Engineer: The target is a lipocalin-like domain-containing protein from Flavobacterium, with this sequence: MKKMKFVLLAAAGCLVLACDDERTTGNHDITGTYNLTAFNAPRAVDYDEDGVSSINLMEESRCFDDSRITINRDGTYILEENFISIQGTISFCDARVTKGTWTRSENSLTTTSDLDNDIVVNHYVFKTGNGMSGNTMTMITPNTSFPVRDGSGNPQSSSGTVGVTYTENPDNSY

The starting nanobody, numbered sequentially along its chain, is: DVQLQESGGGLVQAGGSLRLSCAASGSLSDADSVGWWRQAPGKEREFVARIYRYGIILLADSVKGRFTISIDSAENTLALQMNRLKPEDTAVYYCFARYDLGYWGQGTQVTVSS

A model of the two together, with the target as the first chain:
Amino acid sequence: MKKMKFVLLAAAGCLVLACDDERTTGNHDITGTYNLTAFNAPRAVDYDEDGVSSINLMEESRCFDDSRITINRDGTYILEENFISIQGTISFCDARVTKGTWTRSENSLTTTSDLDNDIVVNHYVFKTGNGMSGNTMTMITPNTSFPVRDGSGNPQSSSGTVGVTYTENPDNSY
Amino acid sequence: DVQLQESGGGLVQAGGSLRLSCAASGSLSDADSVGWWRQAPGKEREFVARIYRYGIILLADSVKGRFTISIDSAENTLALQMNRLKPEDTAVYYCFARYDLGYWGQGTQVTVSS
Repeated sequence: MKKMKFVLLAAAGCLVLACDDERTTGNHDITGTYNLTAFNAPRAVDYDEDGVSSINLMEESRCFDDSRITINRDGTYILEENFISIQGTISFCDARVTKGTWTRSENSLTTTSDLDNDIVVNHYVFKTGNGMSGNTMTMITPNTSFPVRDGSGNPQSSSGTVGVTYTENPDNSY
Repeated sequence: DVQLQESGGGLVQAGGSLRLSCAASGSLSDADSVGWWRQAPGKEREFVARIYRYGIILLADSVKGRFTISIDSAENTLALQMNRLKPEDTAVYYCFARYDLGYWGQGTQVTVSS
């Protein structure tokens, strides 16, 4: 058993567990609040019916405003999602809170939630910003619901690959 | 089918208080979640407050510290206590209950004058 990699492939469909070369865990403190800056649908949508379609649905609705993830030093996180929910012909801004724990490996952040005894593991790709921009965390999720409108303007739910990006809150730096 | 009926809306000056009530024909304690949404003219209907079945409460950031949500199990009513009201709180307020399906009330108008 002399593979150099202690890569845990048991994370089937998840990030392969980090190699023993994790010495770049970094001088960057990733704790803080990250605001949603992109909710990217798999295709452009004109949800606000202004005649301009966008891949980033935050440009199509204010429902996404103030969505954020908070990464705490004690190993916990809080995810506050604001989103569009559709029931029948009614579209409305909805909200959800998820809590759990996080771990970090090089360029990835892994969150584990305990929501009603339902364990969910999510992986974000972490990118360090520069002096002009904050750090980001991006998650790409297939088979995810996103809002559209039919030919009559009625709200409908579609499914596809959705990308979400959270960007470090500038206030974290102080 | 569950029927929801809001009451308690009206006109109030900024800084004032109102208490909204929602009577339900089905047991609110059996719902997966119950809550309040609001809609101002020209805006999307937006989340205000929710109670999940197991007592978890979620409030929109814009109302935290000012609004309180509760269930009276004996009367089977959902309440929203609104304090330190602002003109920005002006909207039609809707009661919502989710069982297997979601059910809306007809709404009650809240108007906050400056």

Analyst: All structures and outcomes here come from computer predictions, not measurements.

Engineer: Suppose the first design swaps in L58I in CDR2 and F96T in CDR3. Would that be an upgrade for binding?

Analyst: No, a large predicted downgrade. Binder L58 lies against target A95, R96 and V97, while binder F96 only grazes target Q87. The variant has no reliable pose. Isoleucine branches closer to the backbone and may fit that patch poorly, but losing the aromatic ring at 96 could also be responsible.

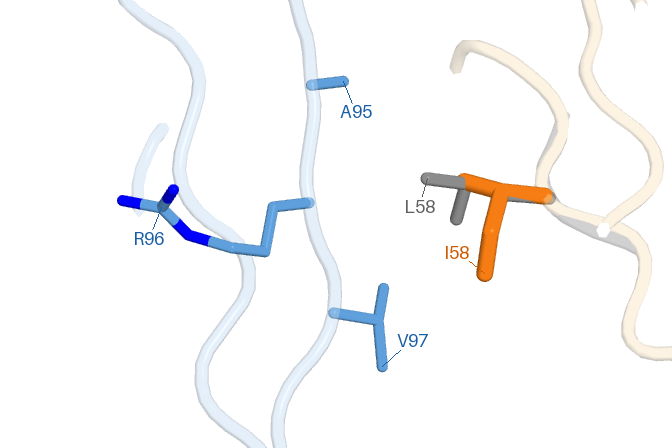
L58I on the earlier design's pose near target A95, R96 and V97, with the old side chain gray, the new one orange and target residues blue. Here and below, any dashes link polar atoms that lie close in one sampled model; the description keeps to bonds found in a majority of the models.

Engineer: Does G102H, in CDR3, sacrifice binding strength?

Analyst: Yes, predicted strength drops. The backbone of binder G102 hydrogen-bonds to target Q87, and with histidine the placement becomes uncertain. Glycine may allow a backbone shape or a close approach that a side chain hinders.

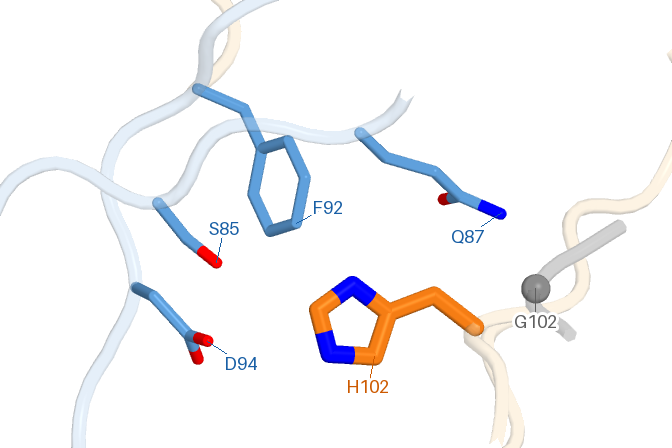
G102H with target S85, Q87, F92 and D94.

Engineer: Does the G102Q variant enhance binding?

Analyst: No, it sharply reduces predicted binding. Glutamine is flexible and can hydrogen-bond, yet no dependable pose emerges to replace glycine's backbone contact with target Q87. Two different side chains now suggest that this position favors having none.

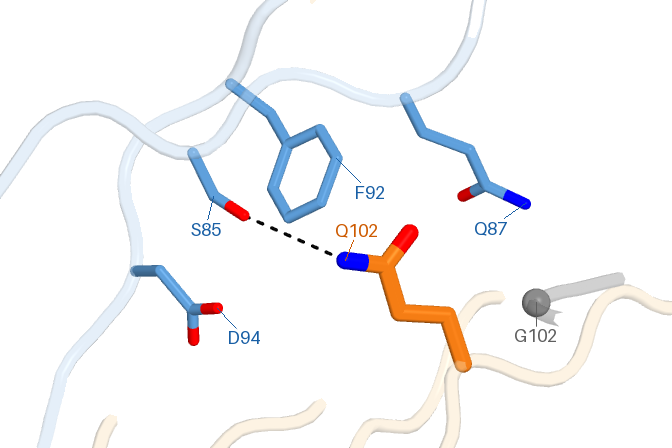
G102Q with target S85, Q87, F92 and D94.

Engineer: What is the expected outcome of Y52F and L58Y in CDR2, with Y103W in CDR3?

Analyst: Likely impaired relative to the template, still the starting design. Binder Y52 brushes target A95 and R96, and binder Y103 brushes target Q87. L58 has the most substantial contacts, so a bulky ring there is a plausible cause, but the pose is unresolved and the edits can't be separated.

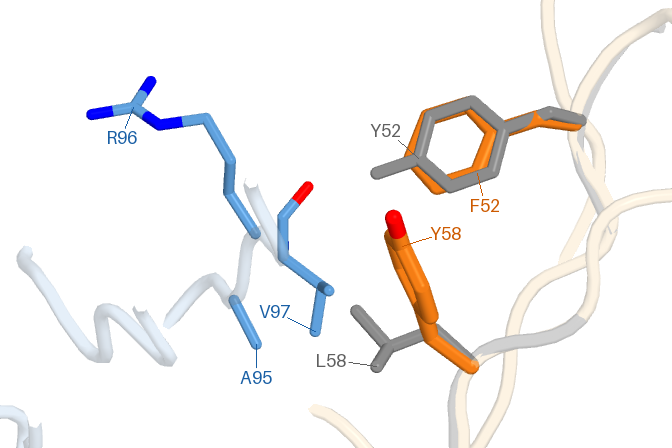
Y52F and L58Y on the earlier design's pose, with target A95, R96 and V97.

Engineer: Does L58F alone reduce affinity?

Analyst: Yes, it greatly reduces predicted affinity, and leaves no trustworthy pose. Phenylalanine is hydrophobic like leucine, so the trouble is probably shape: a broad, rigid ring may not settle against target A95, R96 and V97.

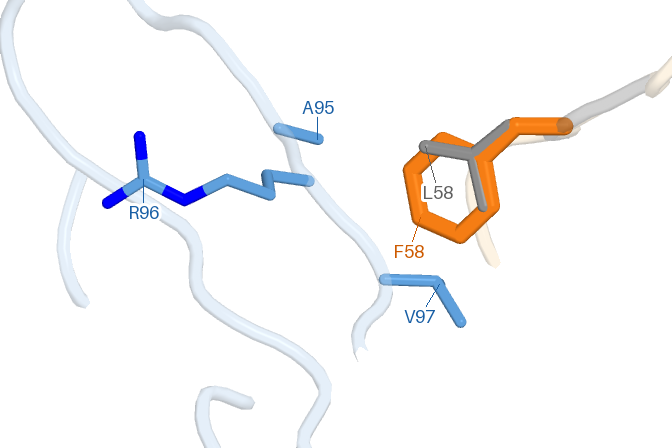
L58F on the earlier design's pose, with target A95, R96 and V97.

Engineer: Does R98F, in CDR3, weaken the binder's hold?

Analyst: No, the predicted hold becomes much firmer, and this design becomes the template. Binder R98 only skims target Q87, and phenylalanine makes no consistent target contact, so contacts don't explain the gain. The ring might help organize CDR3, or removing the positive charge might help.

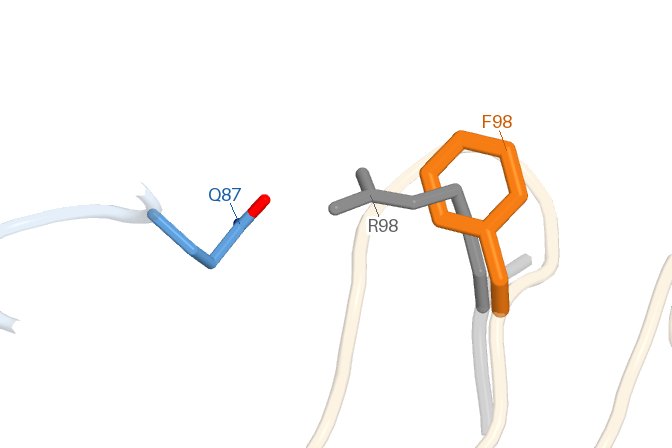
R98F with target Q87.

Engineer: Would R50M and Y52F in CDR2, with L101P in CDR3, be an upgrade?

Analyst: No, a steep predicted downgrade, with no convincing pose. Binder R50 forms a salt bridge with target D94 and a hydrogen bond to the backbone of target A95, and methionine can't reproduce either. Binder Y52 and L101 touch the target only lightly, though proline could also distort CDR3.

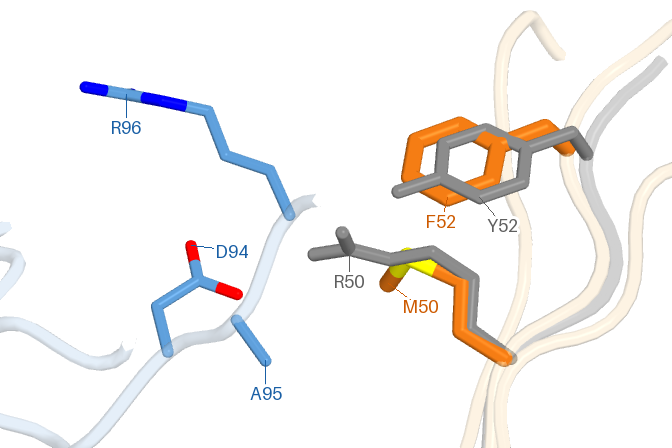
Y52F and R50M on the earlier design's pose, with target D94, A95 and R96.

Engineer: Do R50N and Y52K sacrifice binding strength?

Analyst: Yes, a great deal of predicted strength is lost, and the docking is uncertain. Asparagine is polar, but too short and neutral to mimic arginine at target D94. Lysine supplies a positive charge at 52 without rescuing the design, and it might be repelled by nearby target R96.

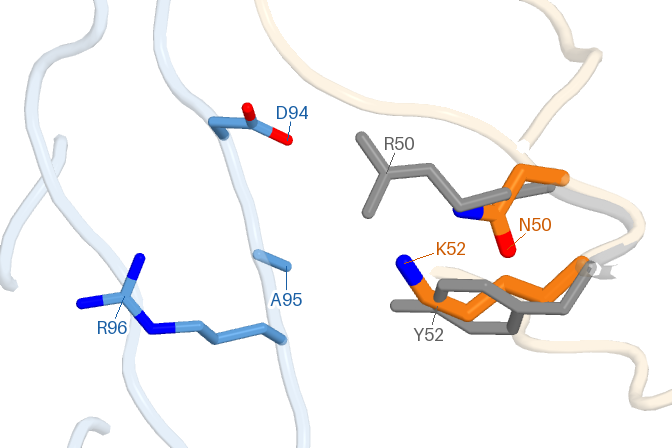
Y52K and R50N on the earlier design's pose, with target D94, A95 and R96.

Engineer: Do I56L in CDR2 and L101V in CDR3 enhance binding?

Analyst: Yes, they enhance predicted binding, and both enter the template. Binder position 56 has no persistent target contact before or after, and valine at 101 grazes target Q87 just as leucine does. Elsewhere, binder D61 no longer sits close to the like-charged target D66. That may ease repulsion, but neither edit can be credited alone.

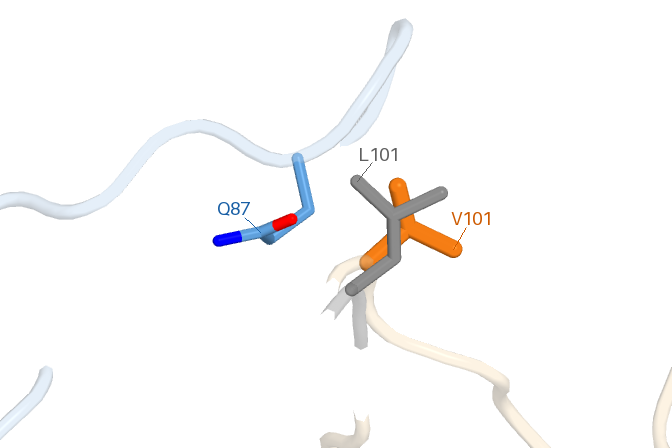
L101V with target Q87.

Engineer: What should we expect from L58Q, F96Y and F98R?

Analyst: Binding is likely much impaired, and no pose is well supported. Glutamine puts a polar amide where leucine meets target A95, R96 and V97. Tyrosine adds a hydroxyl to binder F96, which rests against target Q87 in this template. F98R reverses an edit that helps on its own, making it a suspect, though all three may contribute.

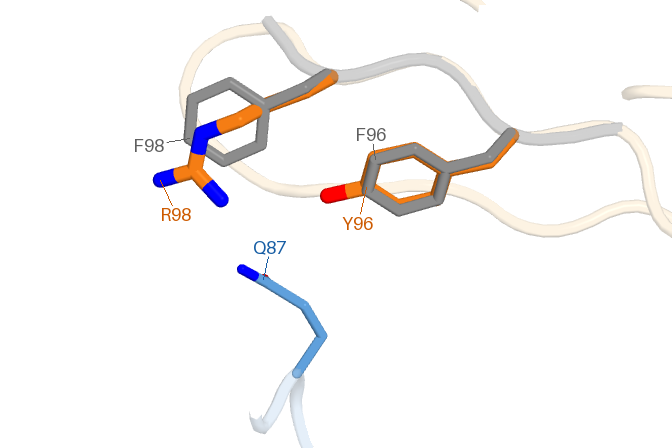
F98R and F96Y on the earlier design's pose, with target Q87.

Engineer: Do I57S and L58M in CDR2, with V101D in CDR3, reduce affinity?

Analyst: No, they raise predicted affinity, and all three join the template. Binder M58 keeps leucine's packing on target A95, R96 and V97, perhaps because its unbranched chain adapts where isoleucine or a ring might not. Binder D101 turns a glancing contact into a hydrogen bond with target Q87, whose amide suits a carboxylate partner. Position 57 has no lasting target contact either way. The new bond is an appealing explanation, but its effect isn't isolated.

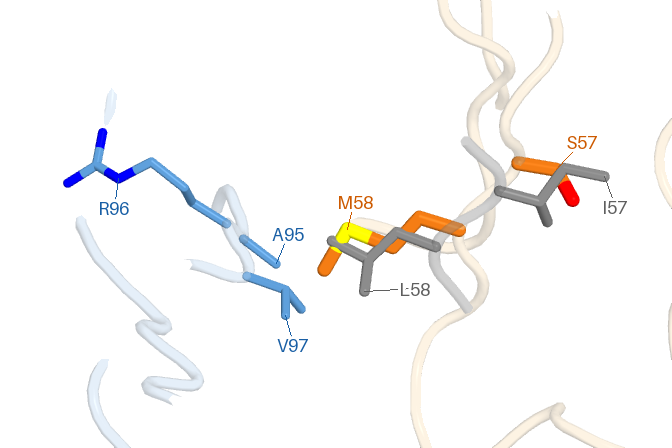
L58M and I57S with target A95, R96 and V97.

Engineer: Does R50Y loosen the binder's hold?

Analyst: Yes, the predicted hold is far weaker, with no settled pose. Here the loss belongs to position 50 alone. Tyrosine is large and can donate a hydrogen bond, but it has no charge to pair with target D94 and may miss the backbone of target A95.

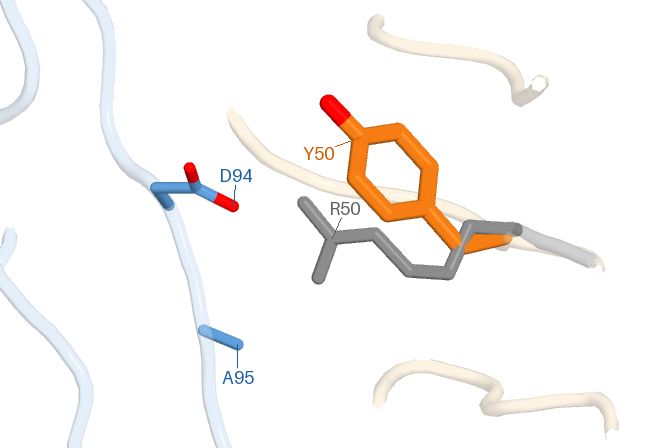
R50Y on the earlier design's pose, with target D94 and A95.

Engineer: Suppose we swap in R50D and F96G. Is that an upgrade?

Analyst: No, a major predicted downgrade, and the binder's placement is unclear. Aspartate would face target D94 with the same charge, trading attraction for repulsion. Binder F96 now only brushes target Q87, but glycine there could also destabilize the base of CDR3.

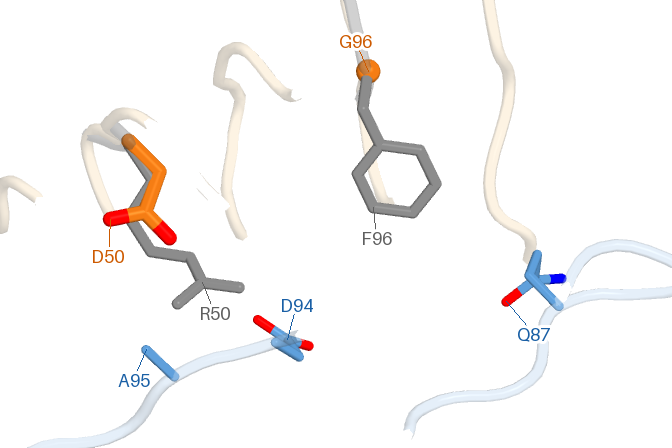
R50D and F96G on the earlier design's pose, with target Q87, D94 and A95.

Engineer: Do R50N and D101Q sacrifice binding strength?

Analyst: Yes, predicted strength falls heavily, again without a reliable pose. The edits replace the binder's partners for target D94 and Q87. Glutamine could still hydrogen-bond in principle, and every design lacking R50 fares very poorly, so this says little about position 101.

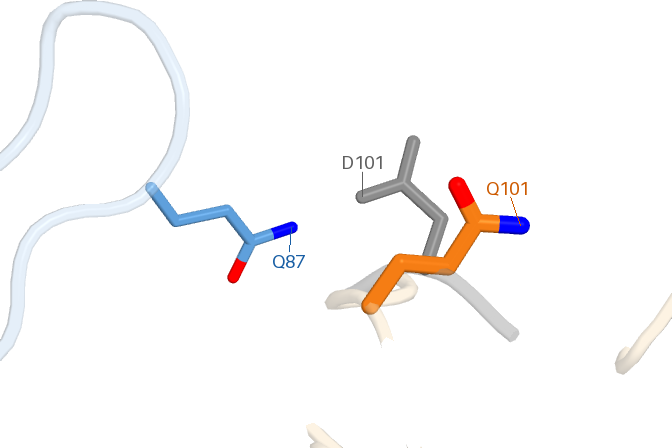
D101Q with target Q87.

Engineer: Does the variant with M58L and G102Y enhance binding?

Analyst: No, it greatly reduces predicted binding. Leucine keeps the packing on target A95, R96 and V97. Binder G102 only skims target Q87 in this template, whereas Y102 makes a backbone hydrogen bond to it, leans on target F92 and hydrogen-bonds to target D94. But the pose shifts. Binder Y54 and L56 gain packing on target L115 and V97, respectively, while binder E44 loses its bonds to target S61 and R62, and binder D61 again approaches target D66. Since leucine serves in earlier templates, tyrosine is the likelier cause: its added contacts may come at the expense of the overall fit.

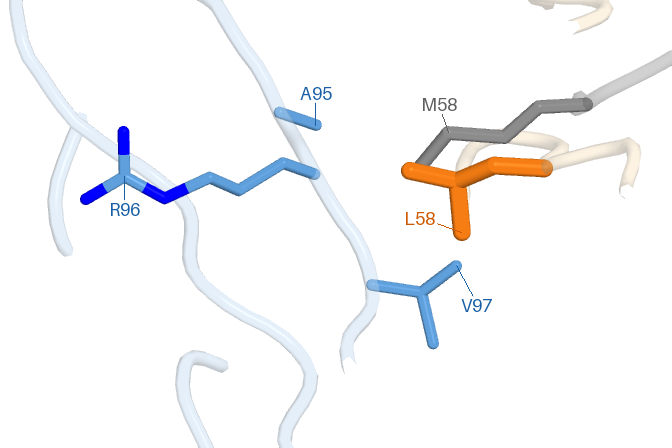
M58L with target A95, R96 and V97.

Engineer: Which design is best overall?

Analyst: The one carrying I56L, I57S, L58M, R98F and L101D. It is predicted to bind far better than the start, with a confidently modelled interface: DVQLQESGGGLVQAGGSLRLSCAASGSLSDADSVGWWRQAPGKEREFVARIYRYGLSMLADSVKGRFTISIDSAENTLALQMNRLKPEDTAVYYCFAFYDDGYWGQGTQVTVSS

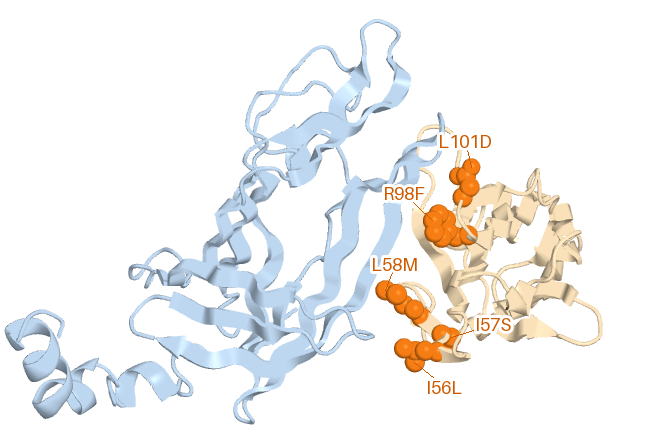
The final complex, with the target pale blue, the binder pale orange and side chains that differ from the start as orange spheres.

Engineer: What does this target want from a binder?

Analyst: The predictions favor a framework that lies along the target strand from I90 to V97. Binder R45 and F47 make backbone hydrogen bonds with target C93, while binder W37 and W104 cover target F92. Binder E44 bonds to target S61 and R62, and binder D61 pairs with target R68, despite nearby E80. These framework positions go unedited, so their preferences are untested.

In the binder's loops, the predictions favor arginine at 50 for target D94 and A95, and a flexible hydrophobic residue, methionine or leucine, at 58. They favor phenylalanine at 98, for reasons the contacts leave open, and glycine at 102. Aspartate at 101 suits target Q87, though it helps only as part of a group here. They disfavor replacing R50, putting a ring at 58 or adding bulk at 102, even when that bulk brings new contacts.